Fitting a helical minibinder to a MerR family regulator

How do you cover a greasy surface that is bordered by charges? The target, a MerR family DNA-binding transcriptional regulator from Cryobacterium, offers a mostly helical site in which leucine, isoleucine and valine lie among acidic and basic side chains. A binder has to shield the hydrocarbon from water while leaving the charged groups either solvated or paired.

Target sequence: MLIGEFAERTGLSQRTVRHYDEIHILQASGRSDSGYRLYAPADLDRARIIRSLRALSLTHPEIKDALTTLDLVDSDPDATVSTIRRDLAILISDIEARECSLREQVRVASGFVDLLRSL

Starting binder, 74 residues in three helices: SQEERYRQRLRDLGELRRDLRRLLRRRGMSPSDAAEIADAVLAAVIRIVLRKEGIDDDDAADAFADFLRAAARS

Predicted complex (target, then binder):
């Protein structure tokens, strides 16, 4: 789809869509024979992700950093998944090893809820 | 209200997780692999948000683990 339809379906301005292409957080999937930007259905999903990250107050550099893992999937998806599975397992194991009382676990969970309320 | 802003933030995080999983599924990943990568991206996002509030990386890791446990109970 061309930039006009893409902007309408994402709720972004055409200026914002061009800017995101320039700073490499949302690049057009291709070009038409006339050189116009072309966007694919997966670009809609990425645009929605970027909107959610902006609503959570991430800056454009932070959005780029947060999406780095996502961008690596295209080059070697099996290696990326294996690394992420290992890192998540280590994170969960570290949390479990640090838990030593029911009160501390309840305080951590309650603290997370209170923190989200403050955001 | 503060509670409404809090609930909106939770909806935003939930939509982010769903959109990440949809994108990864469209790239050909299995449902379980898509969920794992989406959760890794979400952990990075939560760490960034909490760091802006002065929360260190260890507390952010605890908060993300609690989020994952809550999501798993659904």
């Amino acid at each position: 789809m061309l930039i006009g339809e893409f902007a309408e379906r994402t709720g972004l301005s055409q200026r914002t869509v061009r800017h995101y292409d320039e700073i490499h957080i949302l690049q057009a999937s291709g070009r038409s024979d006339s050189g116009y930007r072309l966007y694919a259905p997966a670009d809609l999903d990425r645009a929605r992700i970027i909107r959610s990250l902006r609503a959570l107050s991430l800056t454009h550099p932070e959005i780029k950093d947060a999406l780095t893992t996502l961008d690596l999937v295209d080059s070697d998806p099996d290696a990326t998944v294996s690394t992420i599975r290992r890192d998540l397992a280590i994170l969960i194991s570290d949390i479990e090893a640090r838990e030593c009382s029911l009160r501390e676990q309840v305080r951590v969970a309650s603290g997370f809820v209170d923190l989200l309320r403050s955001l | 209200s503060q509670e409404e802003r809090y609930r909106q933030r939770l909806r935003d995080l939930g939509e982010l997780r769903r959109d990440l999983r949809r994108l990864l599924r469209r790239r050909g990943m299995s449902p379980s692999d898509a969920a794992e990568i989406a959760d890794a991206v979400l952990a990075a996002v939560i760490r960034i948000v909490l760091r802006k509030e002065g929360i260190d990386d260890d507390d952010a890791a605890d908060a993300f683990a609690d989020f994952l446990r809550a999501a798993a109970r659904s």

All the structures and binding outcomes here come from computation, and none has been measured. Every edit is made in the binder, and each variant is built from and compared with the working design, the best one so far. At first, that is the starting binder.

1. Q: Say we engineer p.Arg9Phe and p.Ile48Val into the binder. Is the prediction a gain, a loss or no real change in binding? A: A loss. In helix 1, Phe9 rests against target Leu56, which Arg9 only grazes. In helix 2, Ile48 touches target Leu58 and Glu62, but valine, one carbon smaller, keeps only Glu62. The lost hydrophobic contact may matter, though either edit could be responsible.

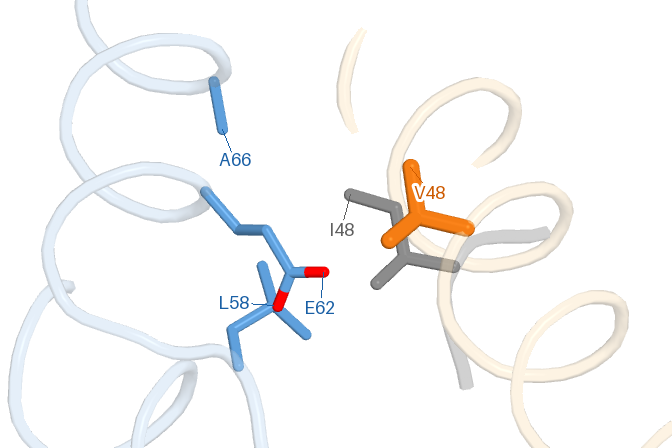
The p.Ile48Val edit beside target Leu58, Glu62 and Ala66, with the old side chain gray, the new one orange and target residues blue. Here and below, any dashes link polar atoms that lie close in one sampled model; the text goes by what most predictions agree on, which may be fewer bonds.

2. Q: How do p.Leu13Tyr, p.Arg27Asp, p.Val41Phe and p.Asp62Gln affect predicted affinity? A: It decreases. Tyr13 keeps the contact with target Leu56, and Gln62 loses a faint one with target Ile95. Asp27 gives up arginine's salt bridge to target Asp74 and its hydrogen bond to the target Leu70 backbone. Phe41 leaves target Thr69 for Leu53, Ala66 and Leu70. The binder shifts, and its Leu23 and Leu24 come away from target Leu70. Both the charge reversal and the bulky ring are plausible causes.

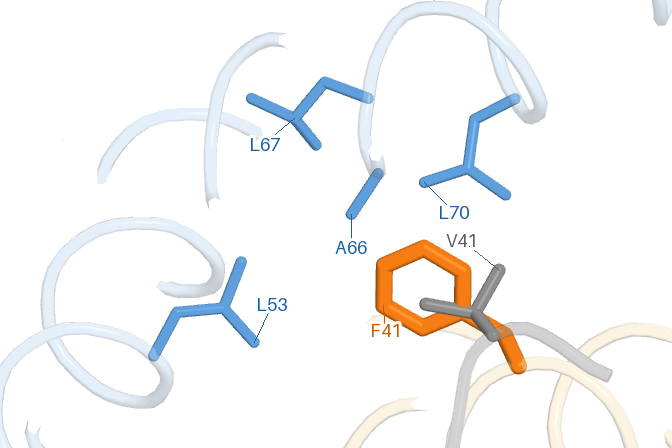
The p.Val41Phe edit among target Leu53, Ala66, Leu67 and Leu70, with the old binder laid onto the new pose.

3. Q: What happens to modelled affinity when p.Ala61Met and p.Arg69Leu are introduced into helix 3? A: It holds roughly steady. Met61 settles against target Leu91 and Ile95, which alanine scarcely reaches, and binder Glu36 picks up target Leu88. Leu69, being uncharged, cannot keep arginine's salt bridge to target Glu99. The effects may cancel, or each may be small. The working design is unchanged.

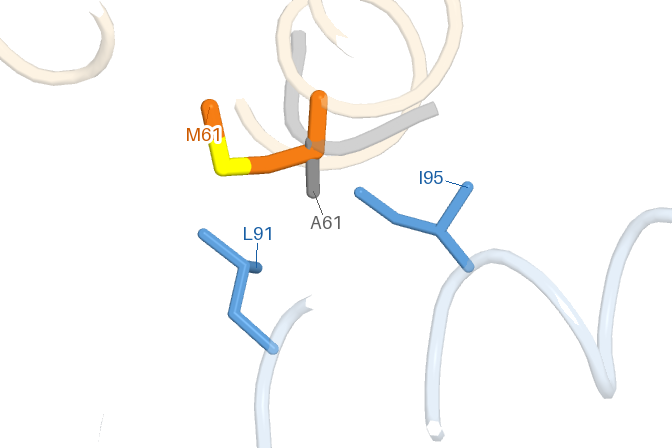
The p.Ala61Met edit beside target Leu91 and Ile95.

4. Q: How would you characterise the impact of p.Arg9Lys, p.Leu10Ile, p.Met29Leu and p.Asp66Glu on the computed bound state? A: It is essentially unaltered. Lys9 sits more closely against target Leu56, and Leu29, in the loop after helix 1, takes over methionine's contact with target Val73. Binder positions 10 and 66 have no lasting partner before or after. Each edit preserves chemical character, which probably explains the tie, and none is kept.

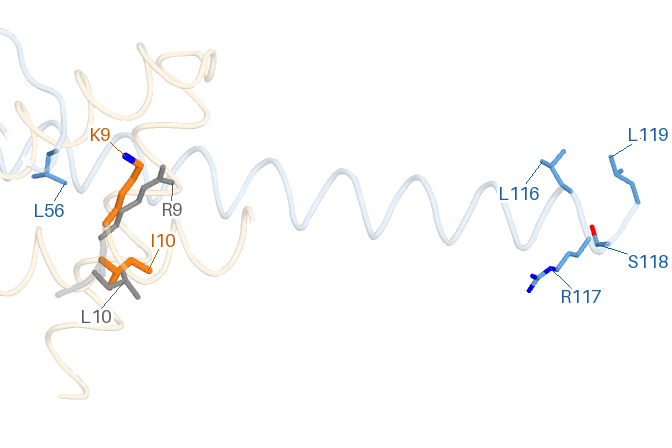
The p.Arg9Lys and p.Leu10Ile edits, with target Leu56 and Leu116 to Leu119.

5. Q: Do p.Ile48Lys, p.Leu50Met, p.Ile55Tyr and p.Asp66Thr improve predicted binding? A: No, they make it worse. Lys48 trades contacts with target Leu58 and Glu62 for a salt bridge to target Asp65, and binder Leu23 loses target Leu70. The other edited positions stay clear of the target, though they could affect the binder's fold. An exposed ion pair may be poor payment for lost hydrophobic contact.

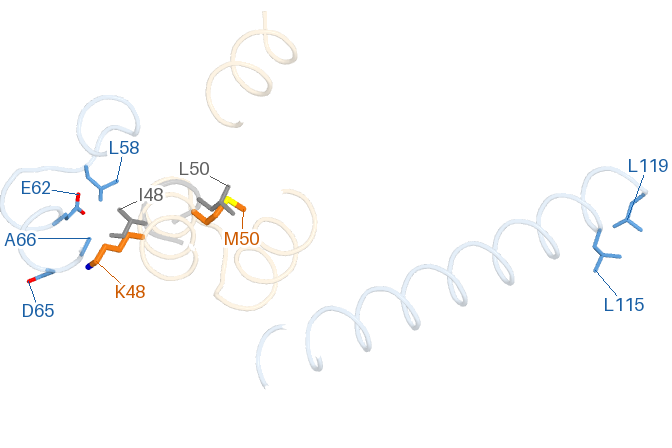
The p.Ile48Lys and p.Leu50Met edits, with target Leu58, Glu62, Asp65, Ala66, Leu115 and Leu119.

6. Q: Say we make p.Leu20Lys alone. Should we expect a gain, a loss or no real change in binding? A: A large predicted loss. In helix 1, Leu20 lies against target Ile49 and Leu70; with lysine, the binder has no reliable modelled position. The likely reason is that a charged amine must shed water to enter this nonpolar spot, and gets little in return.

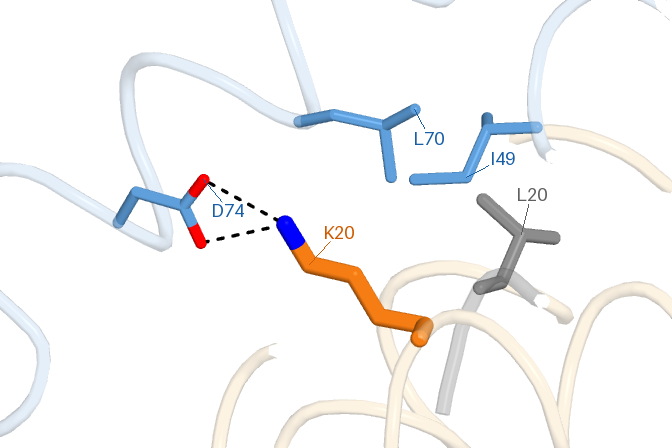
The p.Leu20Lys edit near target Ile49, Leu70 and Asp74.

7. Q: Evaluate the effect of p.Arg9Ser and p.Leu16Trp on computed affinity. A: It decreases sharply. Arg9 only skims target Leu56, whereas Leu16, a turn from Leu20, nestles among target Ile49, Ser52 and Leu53. The variant's placement is too uncertain for new contacts to be read. An indole too large for leucine's space is the natural suspect, but serine's part is not separated out.

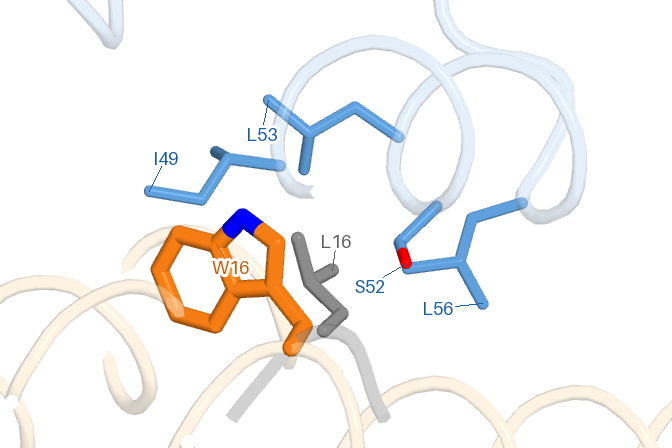
The p.Leu16Trp edit among target Ile49, Ser52, Leu53 and Leu56.

8. Q: What happens to predicted affinity with p.Asp19Glu, p.Arg26Leu, p.Glu53Ala and p.Arg69Leu? A: It falls steeply, and no dependable complex emerges. In the working design, Asp19 touches target Ile49, Glu53 has no steady partner, and Arg26 and Arg69 pair with target Asp45 and Glu99 respectively. Leucine can form neither salt bridge. Since variant 3 tolerates Leu69, suspicion leans toward the other edits, especially the loss of Arg26.

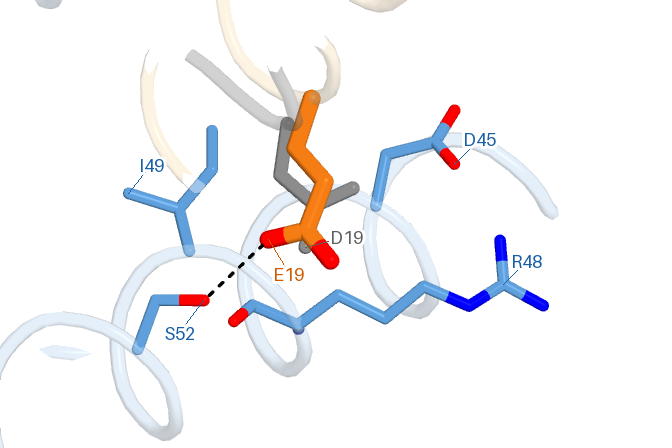
The p.Asp19Glu edit near target Asp45, Arg48, Ile49 and Ser52.

9. Q: How do p.Met29Leu and p.Ala61Asp affect the modelled bound state? A: It is strongly stabilised. Leu29 keeps the contact with target Val73, while Asp61 reaches target Leu91 and Ile95 more fully than alanine. Binder Phe64 gains target Leu88, although binder Leu23 and Val45 lose target Leu70 and Leu58 respectively. Helix 3 may be better seated, but the contacts do not explain so large a gain, particularly from an acid beside nonpolar residues. Both edits enter the working design.

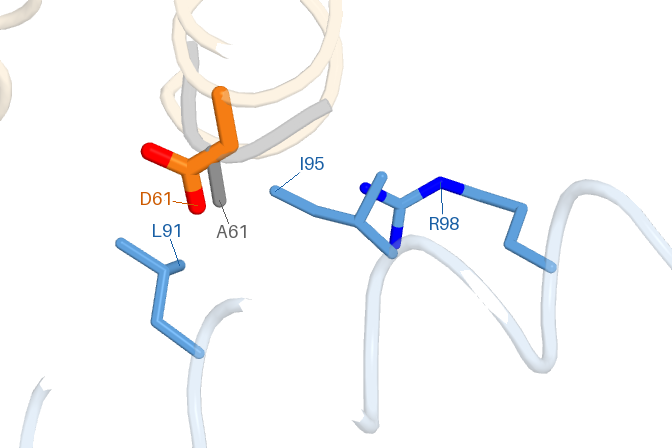
The p.Ala61Asp edit near target Leu91, Ile95 and Arg98.

10. Q: Do p.Leu13Trp, p.Ala40Arg, p.Asp62Phe and p.Arg69Met improve computed binding? A: No, they make it much worse. Trp13 retains little of leucine's contact with target Leu56. Arg40 still touches target Ile84 and adds a salt bridge to target Asp87. Phe62 exchanges the salt bridge that Asp62 now makes with target Arg98 for packing against Ile95 and Arg98, and Met69 lets go of target Glu99. With gains and losses so mixed, no single edit can be blamed.

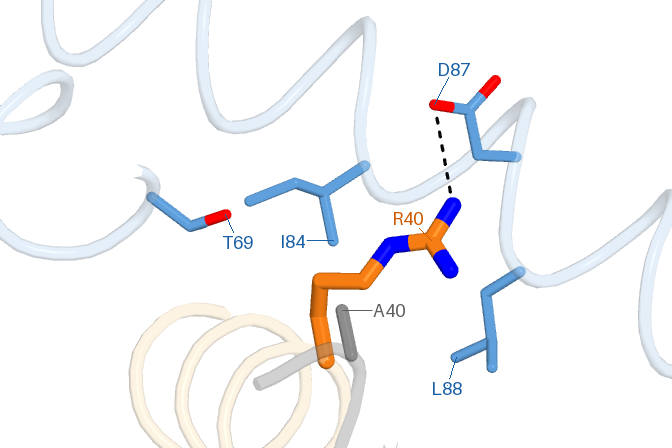
The p.Ala40Arg edit among target Thr69, Ile84, Asp87 and Leu88.

11. Q: Say we engineer in p.Leu16Asn, p.Arg26Lys, p.Ala40Val and p.Val49Ala. Is a gain, a loss or no real change in binding predicted? A: A large loss, with no trustworthy placement. Beforehand, Arg26 meets target Ala42 and Asp45, Ala40 touches target Ile84, and Val49 brushes target Leu56 and Leu58. The sharpest chemical change is Asn16, a polar amide where leucine covers target Ile49, Ser52 and Leu53. It is a likely contributor, though not an isolated one.

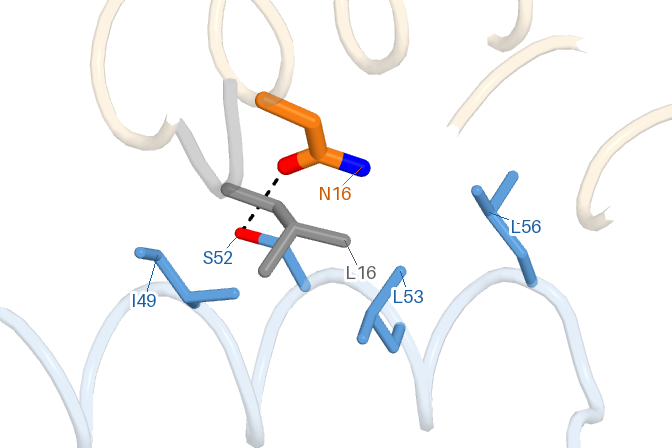
The p.Leu16Asn edit among target Ile49, Ser52, Leu53 and Leu56.

12. Q: Evaluate the effect of p.Glu15Asn on modelled affinity. A: It decreases greatly. Both side chains make only glancing contact with target Ser52, and binder Val45 even regains target Leu58, so the contacts offer no explanation. Asparagine favors helices less than glutamate does and lacks its charge, so the edit might unsettle helix 1.

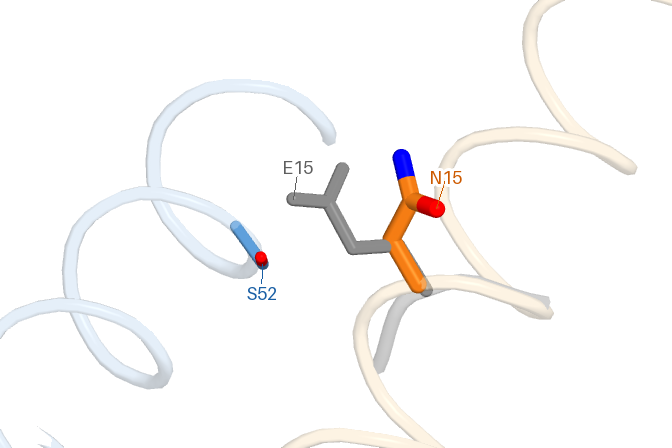
The p.Glu15Asn edit beside target Ser52.

13. Q: What happens to expected affinity when p.Leu16Tyr and p.Lys52Ala are introduced? A: It falls a long way, and the binder cannot be placed with confidence. Tyrosine brings a large ring to leucine's site against target Ile49, Ser52 and Leu53. Late in helix 2, alanine removes the amine through which Lys52 pairs with target Glu62 and hydrogen-bonds to the target Ser57 backbone. Either change could be costly.

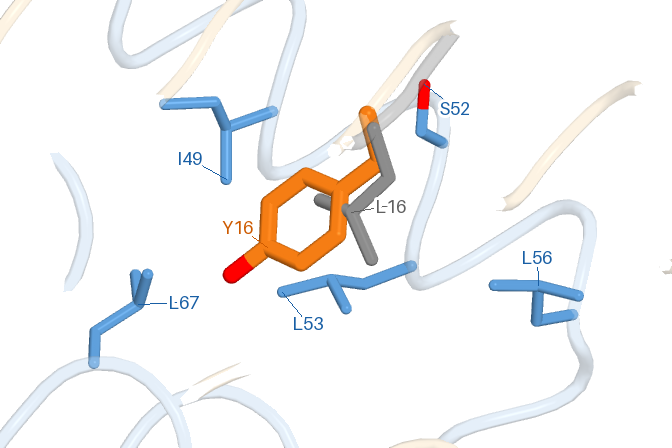
The p.Leu16Tyr edit among target Ile49, Ser52, Leu53, Leu56 and Leu67, with the variant laid onto the earlier design's pose.

14. Q: How would you characterise the impact of p.Arg69Lys on the predicted bound state? A: It is about the same. Lysine keeps arginine's salt bridge to target Glu99, suggesting that either long, positive side chain serves here. The working design retains Arg69.

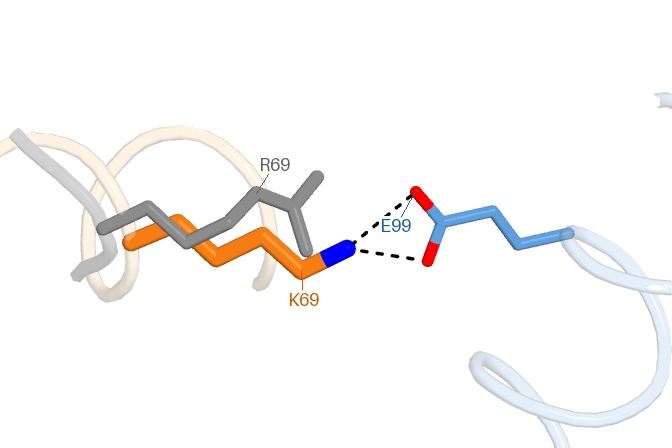
The p.Arg69Lys edit beside target Glu99.

15. Q: Do p.Lys52Ala and p.Arg69Ile improve modelled binding? A: No, they make it far worse. Ala52 loses the links to target Ser57 and Glu62, and Ile69 the link to target Glu99. Binder Ile48 gains target Ala66, while binder Asp61 slips off target Ile95. Because variant 3 copes without the Glu99 bridge, Lys52 looks the more important loss, although beta-branched isoleucine may also strain helix 3.

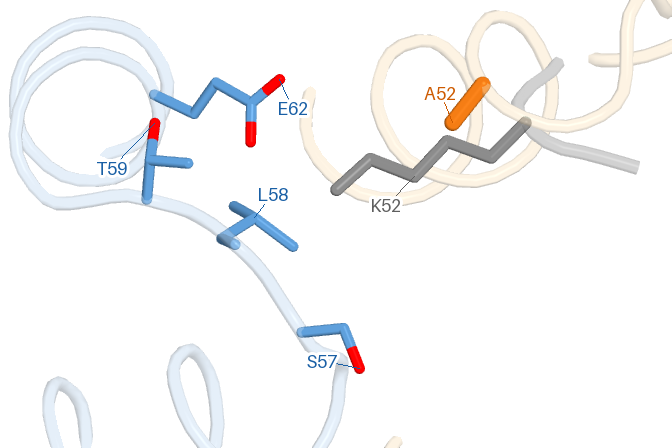
The p.Lys52Ala edit near target Ser57, Leu58, Thr59 and Glu62.

16. Q: Say we make p.Leu16Ala and p.Phe64Tyr. Gain, loss or no real change in computed binding? A: A large loss, leaving the arrangement of the complex uncertain. Alanine is probably too short to fill leucine's space by target Ile49, Ser52 and Leu53. Tyrosine adds a hydroxyl to a ring that lies against target Leu88 and Leu91, where it may lack a hydrogen-bond partner. Their shares cannot be separated.

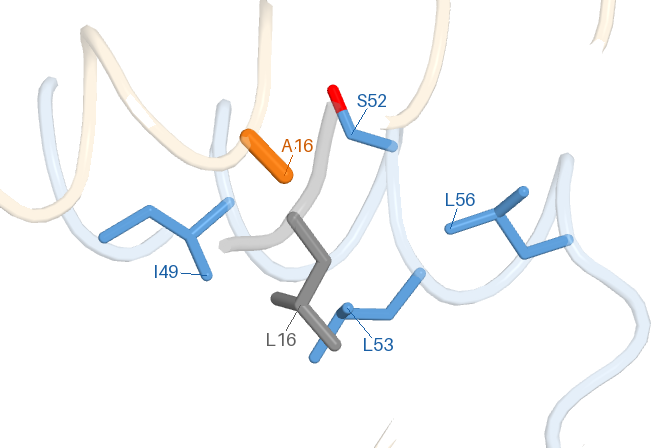
The p.Leu16Ala edit among target Ile49, Ser52, Leu53 and Leu56.

17. Q: Evaluate the effect of p.Asp62Phe alone on predicted affinity. A: It increases. The salt bridge to target Arg98 disappears, and binder Ala40 loses target Ile84, but the new ring lies against target Ile95, Arg98, Glu99 and Leu102. Arginine and glutamate have hydrocarbon stems, so this patch probably offers more nonpolar surface than its charges suggest. The loss in variant 10 therefore seems to involve the accompanying edits. Phe62 joins the working design.

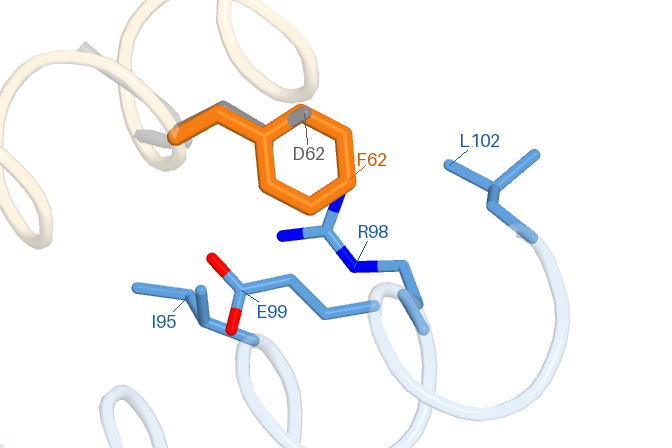
The p.Asp62Phe edit among target Ile95, Arg98, Glu99 and Leu102.

18. Q: What happens to computed affinity with p.Asp12His, p.Arg27Lys, p.Ile48Val and p.Asp58Glu? A: It rises. His12 keeps target Leu56 and adds Ala55. Lys27 retains the salt bridge to target Asp74; it loses the hydrogen bond to the target Leu70 backbone but escapes the like charge of target Arg46. Val48 holds both target Leu58 and Glu62, unlike in variant 1. The longer Glu58 replaces a backbone hydrogen bond to target Arg98 with a salt bridge. Better charge matching may help, but the credit belongs to the group, and all four edits are carried forward.

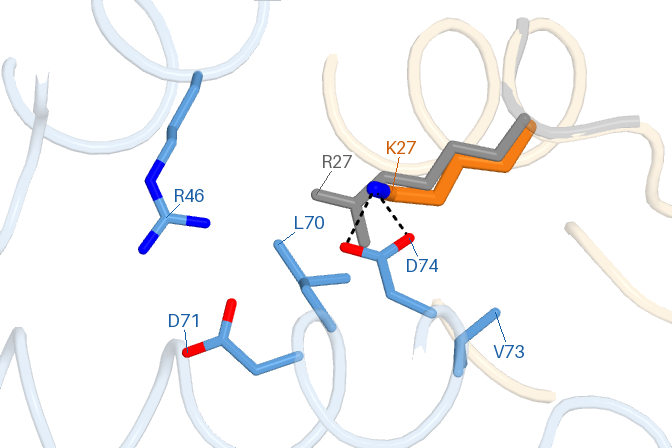
The p.Arg27Lys edit near target Arg46, Leu70, Asp71, Val73 and Asp74.

19. Q: How does p.Ile37Trp affect the predicted bound state? A: It is strongly destabilised. In helix 2, Ile37 touches target Val81 and Ile84. Tryptophan keeps these, adds target Leu70, Leu72, Val73 and Thr80, and hydrogen-bonds to the Leu70 backbone. Binder Leu16, Lys27 and Ala40 also gain contacts, while binder Val41 loses target Thr69. The extra contacts may reflect crowding more than fit, and the edit is not kept.

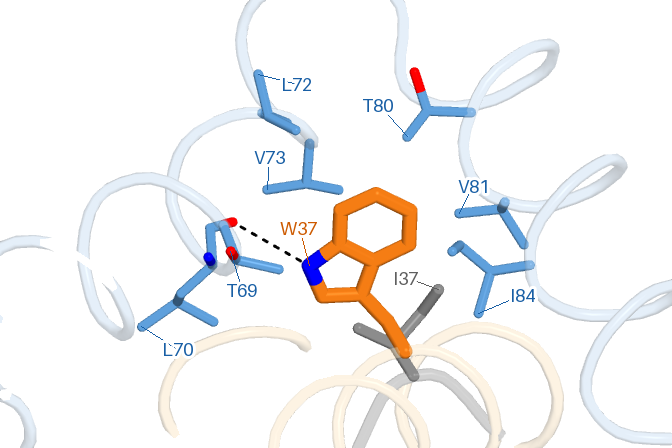
The p.Ile37Trp edit among target Thr69, Leu70, Leu72, Val73, Thr80, Val81 and Ile84.

The best design overall is variant 18, which carries p.Asp12His, p.Arg27Lys, p.Met29Leu, p.Ile48Val, p.Asp58Glu, p.Ala61Asp and p.Asp62Phe. It is predicted to bind far better than the starting binder, with a confidently modelled interface.

Final sequence: SQEERYRQRLRHLGELRRDLRRLLRRKGLSPSDAAEIADAVLAAVIRVVLRKEGIDDEDADFAFADFLRAAARS

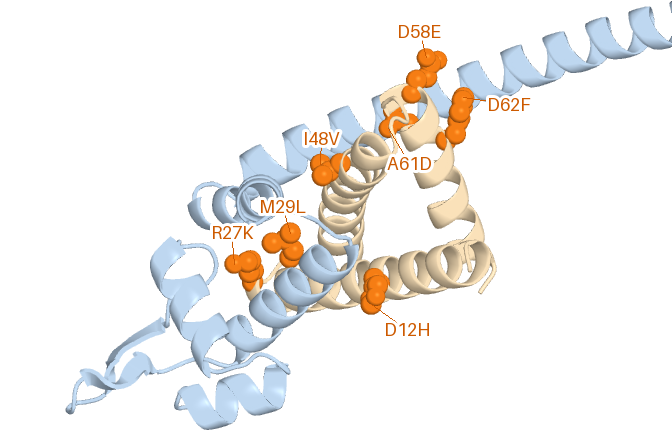
The whole final complex, with the target pale blue, the binder pale orange and side chains that differ from the start shown as orange spheres.

What, then, does this target want? At the centre, the predictions favor medium-sized aliphatic side chains: binder Leu16 against target Ile49 and Leu53, Leu20 against target Ile49 and Leu70, and Ile37 against target Val81 and Ile84. The evidence is direct for positions 20 and 37, while position 16 is only ever changed alongside others. Along helix 3, they favor binder Phe62 over target Ile95 to Leu102, with Phe64 retained against target Leu88 and Leu91. They also favor Asp61 together with Leu29, for reasons that remain unclear.

Around the rim, the favored design matches charges: binder Arg22 and Arg26 with target Asp45, Lys27 with target Asp74, Lys52 with target Glu62, Asp33 and Glu36 with target Arg85, and Glu58 with target Arg98. Arginine or lysine serves at binder position 69, opposite target Glu99. In the binder, the predictions argue against lysine at 20, tryptophan at 37 and asparagine at 15, and more tentatively against replacing Leu16 or stripping the charge from positions 26 and 52.